# Antibody Fv mutations at the strands and loops of a DUF3224 protein

Target, a DUF3224 domain-containing protein from Verrucomicrobiota: MNIDLSNPDGQGIFAITAIQHKGQVMTAHMEGKVEGYGLVRLTHDYEHISNVGHDGRSGGTVSGTAEAILDNGGVVSTPHMGTFTRDGGKMTVYFTDYVTNGDFNFVRFEVDLISKSSNVSFWSLK

Starting antibody Fv: VH: QVQLQQSGADLVRPGASVKLSCTASGFIYSGFAMHWVKQRPEQGLEWIGRIQLGLLTTKYAPKFQDKATLTADTSSNTAYLQLSSLTSEDTAVYYCGRGQFRLSWGQGTTLTVSS VL: DIVMTQSQKLMSTSVGDRVSITCKASQIVGQYLAWYQQKPGQSPKPLIYLANQRYTGVPDRFTGSGSGTDFTLTINNVQSDDLADYFCLQQDDDPYTFGAGTKLELK

Backbone model:
């Protein structure tokens, strides 16, 4: 099994609908349509666990949950857990999910905090 | 890259029915759908509908609700478009497309309805 | 049904030029918009998905932009191989609907 980062199994886009800060944690709420999952809503908590690398970027952990409403109206959900890097208003986020329908995915977000959008790509691990 | 192979050109009489096929290599993911599109030179492209292979749910454009029936056979990775009560308005090229936002298209099937 | 309008049916240009092809939705479709290229006798070739994402293998001289209702496909440094029809597709709401297309020809 190989993961080709240039050829994801599915993609989507989220709008960031709210951001809240409490201490070192930024909470982002997002919603959008994702291939194979329909309408998705999620919450991510981003917490810095390292300050500055040699290249001036920061990073930390991401945790959260997501819920998808499928074409038939059924609902699936998943926890999210992973890490991120941040360069100004842009973040690159990697995590895995395990969806209540049994799907298992490697996921990348490309977050733009200024435009309030996030591109998602995923690769099936199953 | 998924490849889609559609059935060959067909010539049929008005009033008949026809069943067009679209076979995918590597078509495995349950969340994806097979879409069908009609193209006529003067009328452009029209979305007929989709069948989602994992859930087997179908959605149709209202114009095609009583004209088209979408089915699939997952054992052969093949989706089908059945068109009923054929008229000259059904003469077109029909494409299948796999995916959702990133559609990969088949080569097209020319259907001619002539008496 | 969401109506997708491409106001220019035919555009003439020269090699090396920059061309902008527009597409307007009758209601907000967010970023759920794709662009396709079609040459005579061929199936549609995907160029752009989700408003601004290039398919693998599409040259970076093709760019998509816009959100909401107004969308643009920009072709920089037009090549002779770019002679084709270009059309948009909204994928926000069923039924999916296409623009009527813009034919690009070279002078």
């Amino acid at each position: 099994m190989n993961i080709d980062l240039s050829n994801p199994d599915g993609q989507g886009i989220f709008a960031i609908t709210a951001i809240q800060h409490k201490g070192q944690v930024m909470t982002a709420h997002m919603e959008g349509k994702v291939e194979g999952y329909g309408l998705v809503r999620l919450t991510h908590d981003y917490e810095h666990i390292s300050n500055v690398g040699h290249d001036g970027r920061s990073g930390g952990t991401v945790s959260g949950t997501a819920e998808a409403i499928l074409d038939n109206g059924g609902v699936v959900s998943t926890p999210h857990m992973g890490t991120f890097t941040r360069d100004g208003g842009k973040m690159t986020v990697y995590f895995t999910d395990y969806v209540t329908n049994g799907d298992f995915n490697f996921v990348r977000f490309e977050v733009d905090l200024i435009s309030k959008s996030s591109n998602v790509s995923f690769w099936s691990l199953k | 890259q998924v490849q889609l192979q559609q059935s060959g050109a067909d010539l049929v009489r008005p009033g008949a029915s026809v069943k067009l096929s679209c076979t995918a290599s590597g078509f495995i993911y349950s969340g994806f759908a097979m879409h069908w599109v009609k193209q006529r030179p003067e009328q452009g492209l029209e979305w007929i509908g989709r069948i989602q292979l994992g859930l087997l749910t179908t959605k149709y454009a209202p114009k095609f609700q009583d004209k088209a029936t979408l089915t699939a056979d997952t054992s052969s990775n093949t989706a089908y478009l059945q068109l009923s009560s054929l008229t000259s308005e059904d003469t077109a090229v029909y494409y299948c497309g796999r995916g959702q936002f990133r559609l990969s298209w088949g080569q097209g099937t020319t259907l001619t309805v002539s008496s | 049904d969401i109506v997708m309008t491409q106001s220019q049916k035919l555009m003439s240009t020269s090699v090396g030029d920059r061309v902008s092809i527009t597409c307007k939705a009758s209601q907000i479709v967010g970023q759920y918009l794709a662009w396709y290229q079609q040459k005579p006798g061929q199936s549609p070739k995907p160029l752009i998905y989700l408003a601004n994402q290039r398919y693998t293998g599409v040259p970076d001289r093709f760019t998509g932009s816009g959100s909401g209702t107004d969308f643009t496909l920009t072709i920089n440094n037009v090549q002779s191989d770019d002679l084709a029809d270009y059309f948009c597709l909204q994928q926000d709401d069923d039924p999916y609907t296409f623009g009527a297309g813009t034919k690009l020809e070279l002078k």

The site comprised strand residues, including D9, Q11–I13, G32–E35, Y37, D103, F122 and S124, and loop residues, including P8, G36, D71 and N72. Target residues carry no prefix, while H: and L: mark the antibody's heavy and light chains, each numbered sequentially.

All structures and binding changes were computed by a prediction model, not measured. Each trial mutated the reference, meaning the best design so far, and was compared with it.

## Contacts around K33 and D71

Trial 1 combined H:R50S, H:L55F, H:F101E and L:D92V. H:R50 had formed a salt bridge with D71, H:L55 had touched L70, H:F101 had lain along K33–E35, and L:D92 had paired with K33. Computed binding went down sharply, and no reliable complex emerged. Removing salt bridges and placing a carboxylate beside E35 were both plausible causes.

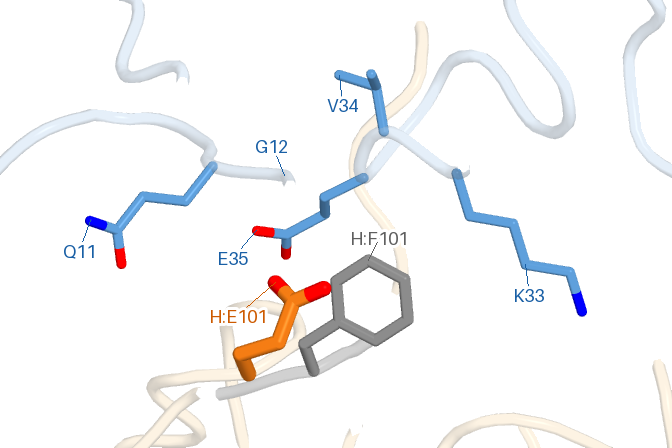
H:F101E beside K33, V34 and E35, with the old side chain gray, the new one orange and target residues blue. The close-ups each come from a single predicted structure, whose polar contacts are dashed; the text follows the consensus of the predictions, so the two can differ.

Trial 2 tested L:Y32F, at a CDR-L1 tyrosine that rested against I13 and K33 and hydrogen-bonded to the K33 backbone. The predicted effect was negative, and the binding position became uncertain. Since phenylalanine keeps the ring, the missing hydroxyl was the likely cause.

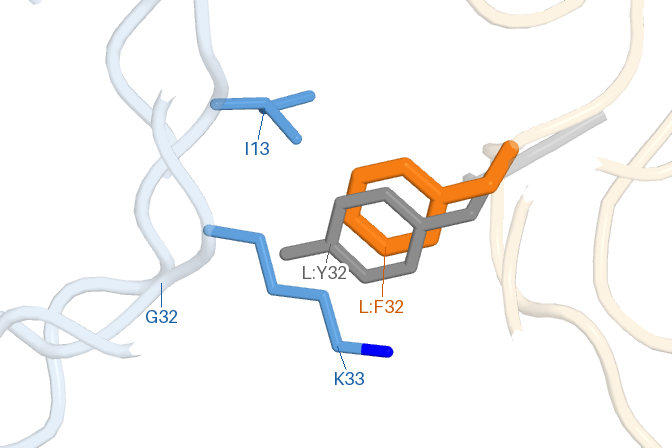
L:Y32F with I13, G32 and K33.

## CDR-H1 and the central strands

In trial 3, H:G31R replaced a CDR-H1 glycine that only grazed G36. Computed binding went up, and the variant became the reference. The arginine lay against G36, Y37 and F122, formed a salt bridge with D103 and hydrogen-bonded to S124. A long cation apparently suited this aromatic patch with its neighboring acid.

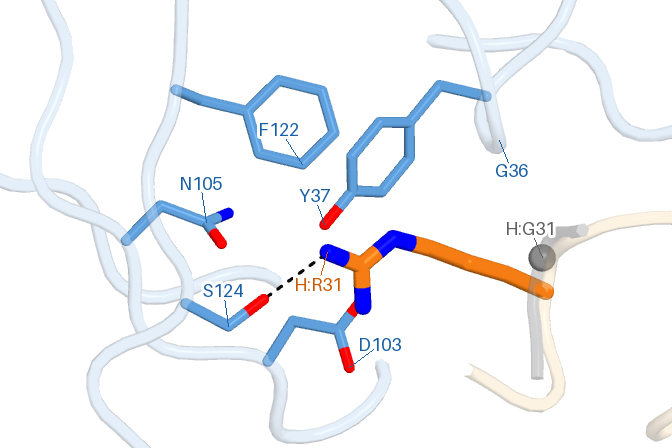
H:G31R among G36, Y37, D103, F122 and S124.

Trial 4 made H:R102G, L:Y32F, L:Y49W and L:L50P. H:R102, in CDR-H3, had bonded to P8, D9, Q11 and E35. L:Y32 had bonded to the I13 and K33 backbone, L:Y49 had bonded to Q11, and L:L50 had covered G12 and I13. The set was computed to be strongly unfavorable, with no dependable placement. It probably stripped too much of the hydrogen bonding along these strands.

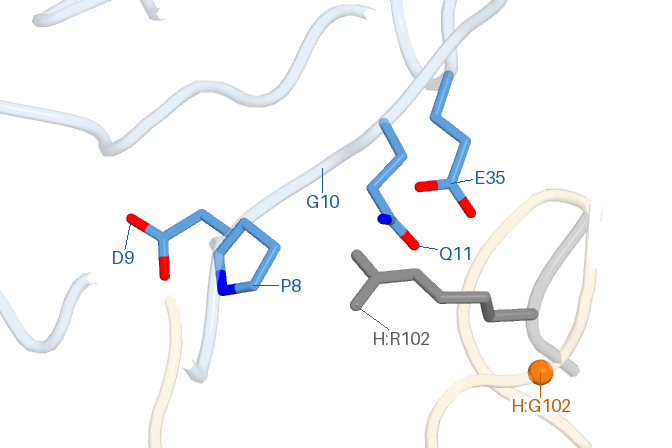
H:R102G with P8, D9, Q11 and E35.

Trial 5 introduced H:R31P where the arginine reached Y37 and D103. Computed binding fell steeply, and the model could not place the antibody with confidence. Proline cannot pair with D103 and may also have distorted the loop.

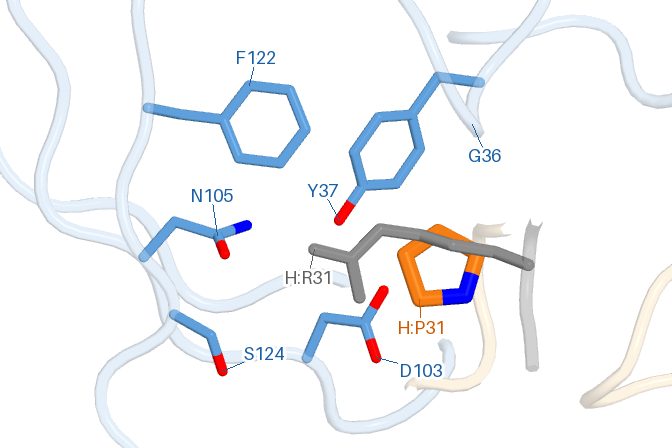
H:R31P near G36, Y37 and D103.

Trial 6 combined H:R50K and H:Q52H, at residues that paired with and brushed D71 respectively, with H:F101D along K33–E35 and L:Y49T at the Q11 contact. The predicted effect was strongly negative and left the complex ill-defined. As in trial 1, an acid replaced the ring beside E35, although its share of the loss was not isolated.

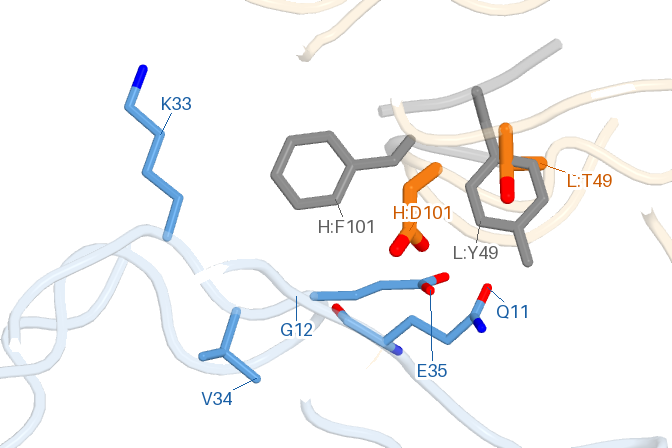
H:F101D and L:Y49T with Q11, K33, V34 and E35.

Trial 7 exchanged residues for aromatics through H:F27W, H:R50Y, H:F101W and L:Y32F. The originals had contacted K126, D71, K33–E35 and I13/K33, respectively. Computed binding went down heavily, without a trustworthy structure. The added bulk evidently did not compensate for losing the arginine's charge and the L:Y32 hydroxyl, and may itself have fitted poorly.

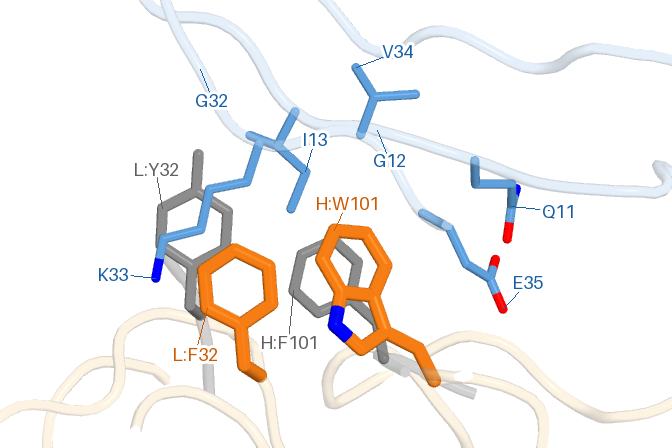
H:F101W and L:Y32F with I13, K33, V34 and E35.

Trial 8 paired H:R31G, at the D103 salt bridge, with L:G30D, at a position lacking stable target contact. The pair was computed to be highly unfavorable. The glycine merely skimmed G36, the aspartate found no partner, and H:Y29 shifted from D9 and S124 to Y37. Loss of the arginine was the likelier cause, given trial 3.

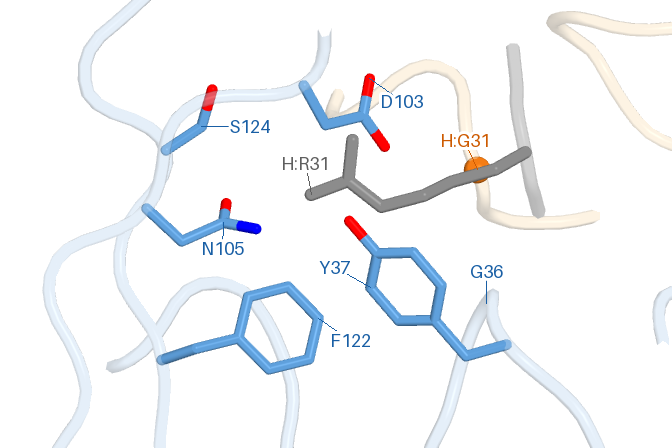
H:R31G near G36, Y37, D103 and S124.

Trial 9 made H:Y29F, H:F32L, H:A33F and L:Q31G. H:Y29 had contacted D9 and S124, H:F32 had touched D9, E35 and G36, H:A33 had no lasting contact, and L:Q31 had met I13. The predicted effect was positive, and all four mutations were carried forward. H:F29 now lay against F122, H:L32 against E35 and H:F33 against D71, while L:G31 scarcely reached I13. H:R31 left F122 but gained a hydrogen bond to Y37. The repacked CDR-H1 may have fitted better, but no single mutation could be credited.

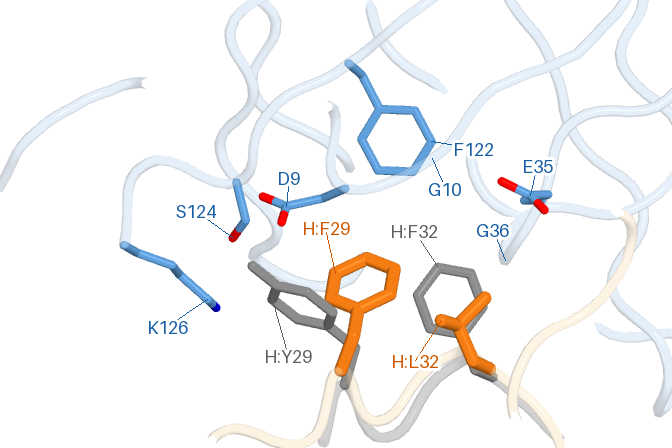
H:F32L and H:Y29F with D9, E35, G36, F122 and S124.

## The D71 loop and the Y37 patch

Trial 10 tested H:R50L alone, at the CDR-H2 salt bridge to D71. Computed binding dropped markedly. The leucine made no stable contact, and the H:F33–D71 and H:F101–V34 contacts disappeared along with the H:R102–E35 salt bridge. The charge pair therefore seemed to position neighboring loops as well.

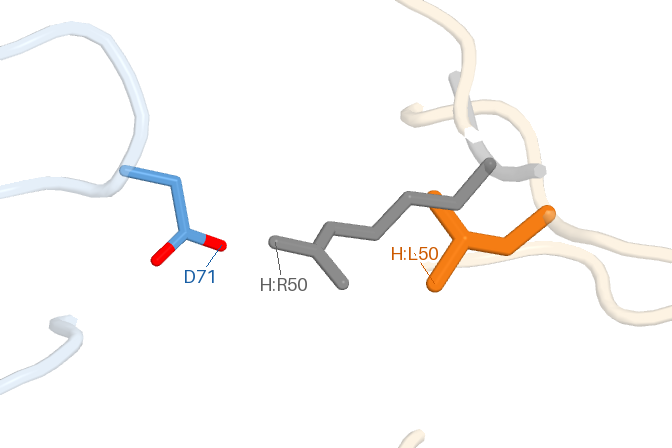
H:R50L opposite D71.

Trial 11 combined H:F29Y, H:R31G, H:F33A and L:G31M, at residues that had met F122, G36/Y37/D103, D71 and, marginally, I13. The combination was computed to be unfavorable. H:Y29 hydrogen-bonded to Y37 and D103, and L:M31 rested on I13. These gains apparently did not offset the contacts surrendered at H:31 and H:33.

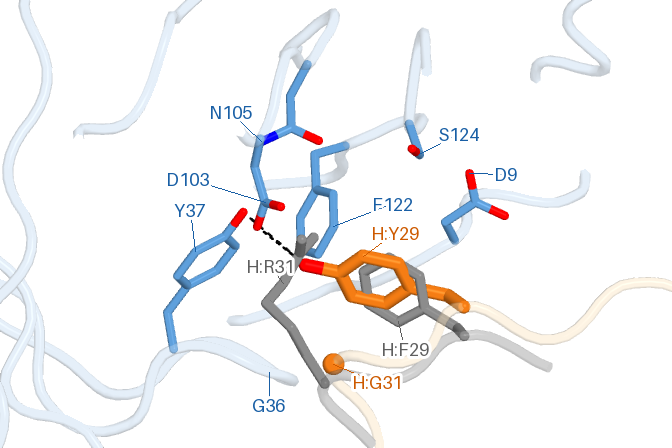
H:F29Y and H:R31G with G36, Y37, D103 and F122.

Trial 12 made H:R31W and H:R50I at the salt bridges to D103 and D71, plus L:Y32Q and L:Y49F at the tyrosines bonded to I13/K33 and Q11. The predicted effect was severely negative, and no credible arrangement was found. Removing both charges and both hydroxyls probably left too few polar anchors.

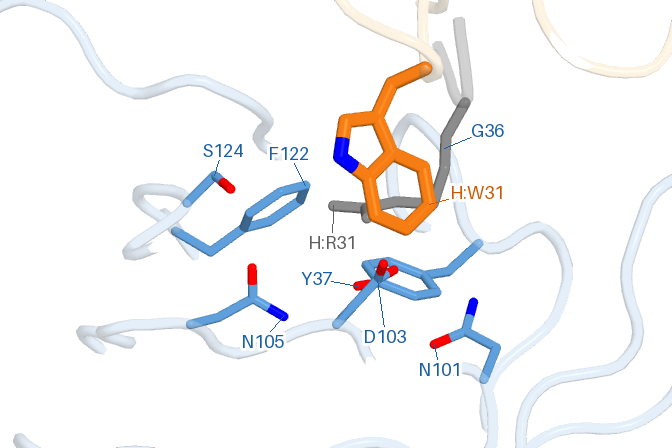
H:R31W, overlaid on the earlier design's pose, with G36, Y37, D103 and F122.

## CDR-H3 and the Q11–I13 strand

Trial 13 combined H:F29H, H:F101W, H:R102Y and L:L50F. The old residues had contacted F122, K33–E35, P8/Q11/E35 and Q11–I13, respectively. Computed binding went down substantially. H:H29 moved to D9 and S124, H:W101 reached Q11 but lost the backbone bond to E35, and L:F50 kept the leucine's contacts. H:Y102 only brushed N7 and Q11, and the L:D92–K33 salt bridge was lost. The larger rings may have displaced the central polar network.

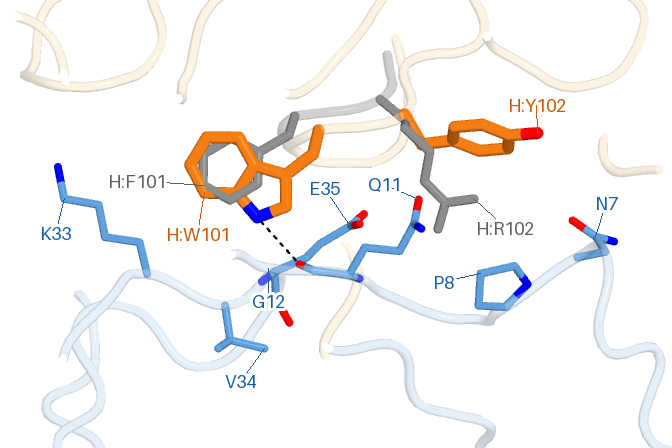
H:F101W and H:R102Y with N7, Q11, K33 and E35.

Trial 14 made H:L55F at a contact with N72, H:R102P at the bonds to P8, Q11 and E35, and L:Y49I and L:L50N along Q11–I13. This set was computed to be very unfavorable and yielded no reliable geometry. Neither proline nor isoleucine can hydrogen-bond to Q11 through its side chain, which may have contributed.

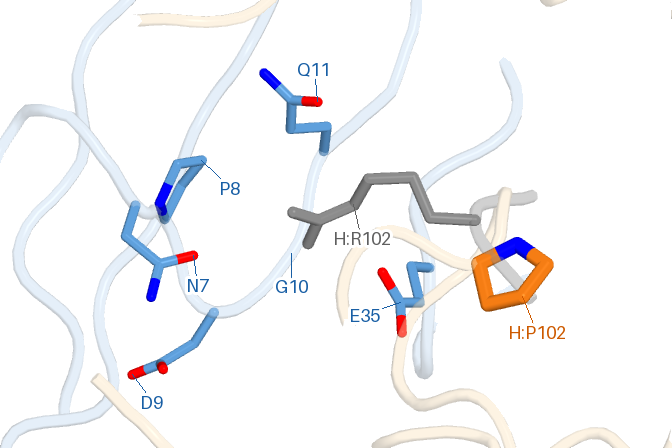
H:R102P with P8, Q11 and E35.

Trial 15 tested L:L50I, at the CDR-L2 leucine covering Q11–I13. Despite the conservative exchange, the predicted effect was strongly negative. Isoleucine touched the same residues, but H:R102 lost its hydrogen bond to Q11. Branching nearer the backbone may have disturbed the fit, although the contacts did not fully explain so large a loss.

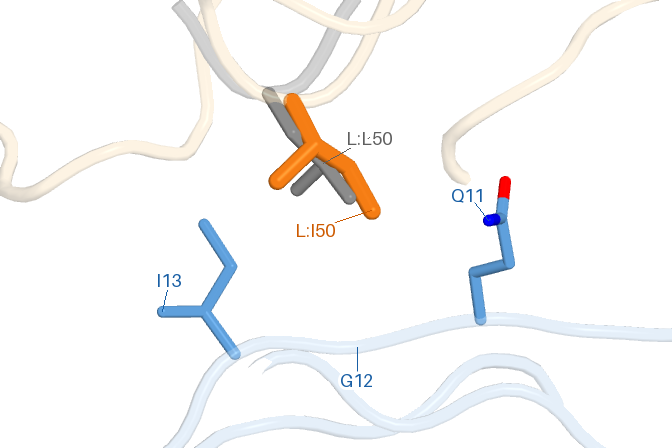
L:L50I against Q11, G12 and I13.

## Aromatic and basic heavy-chain contacts

In trial 16, H:F33W enlarged the ring lying against D71. Computed binding went down. Tryptophan kept that contact, while H:R102 gained a hydrogen bond to N7 and lost its salt bridge to E35. Crowding was possible, but the contacts gave no clear cause.

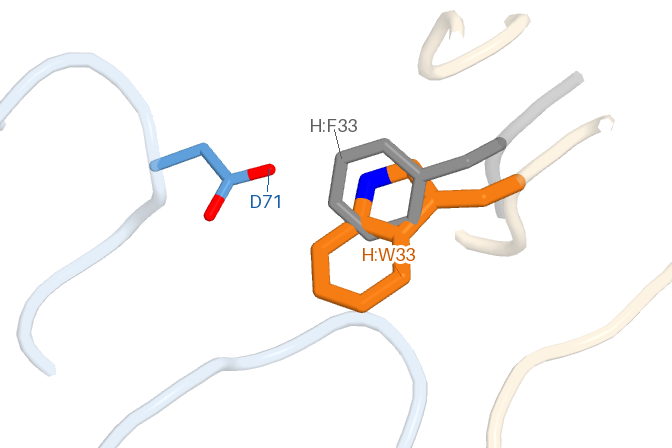
H:F33W beside D71.

Trial 17 paired H:R31K, at the contact with G36, Y37 and D103, with H:F101Y, along K33–E35. The pair was computed to be favorable and became the reference. Lysine kept the D103 salt bridge without the Y37 hydrogen bond, and tyrosine retained K33 and E35 but not V34. The H:R102–E35 salt bridge was also lost, so it appeared dispensable here. The contacts did not explain the gain, and neither mutation was tested alone.

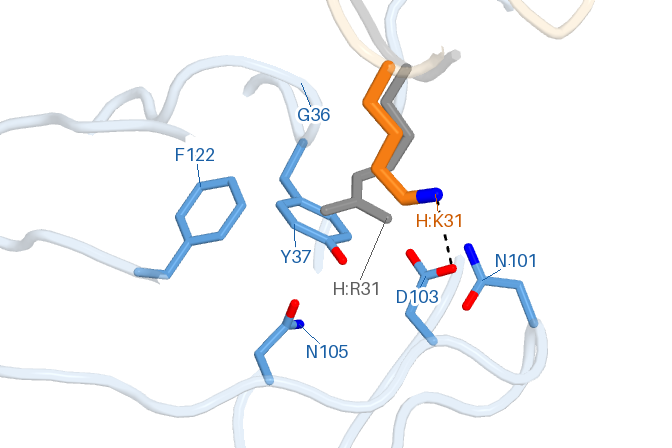
H:R31K with G36, Y37 and D103.

## The resulting interface

The trial 17 design was the best overall: VH: QVQLQQSGADLVRPGASVKLSCTASGFIFSKLFMHWVKQRPEQGLEWIGRIQLGLLTTKYAPKFQDKATLTADTSSNTAYLQLSSLTSEDTAVYYCGRGQYRLSWGQGTTLTVSS VL: DIVMTQSQKLMSTSVGDRVSITCKASQIVGGYLAWYQQKPGQSPKPLIYLANQRYTGVPDRFTGSGSGTDFTLTINNVQSDDLADYFCLQQDDDPYTFGAGTKLELK

It differed from the start by H:Y29F, H:G31K, H:F32L, H:A33F, H:F101Y and L:Q31G. Its computed binding was far better than that of the start, although the modelled interface was only moderately confident. H:K59 also paired with D71, while L:D94 placed a like charge nearby.

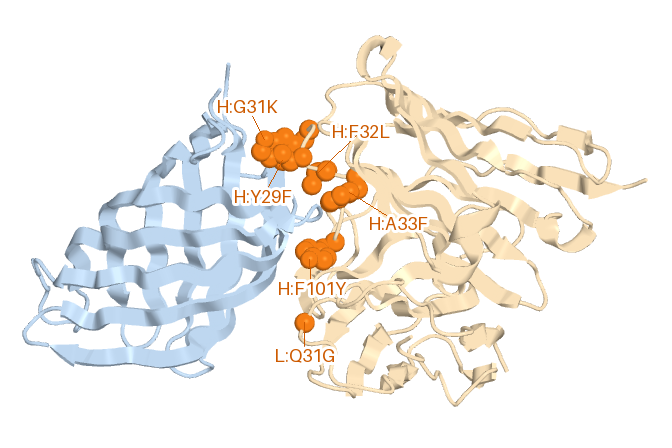
The whole final complex, with the target pale blue, the binder pale orange and side chains differing from the start as orange spheres.

## What the predictions favor at this site

The predictions favored long basic side chains facing the target's aspartates: lysine or arginine at H:31 for D103, and arginine at H:50 for D71. Along the strands, they favored tyrosine at L:32 for backbone hydrogen bonding and leucine at L:50 over Q11–I13. At H:33, phenylalanine was preferred to tryptophan.

Evidence from combined mutations was less direct. It supported phenylalanine or tyrosine at H:101 along K33–E35, H:R102 and L:Y49 around Q11, L:D92 opposite K33, and H:F29 and H:L32 in the repacked CDR-H1.

The predictions argued against removing the charge at H:31 or H:50, deleting the L:Y32 hydroxyl, and using isoleucine at L:50. More tentatively, they disfavored an acid or tryptophan at H:101 and any of the tested replacements for H:R102.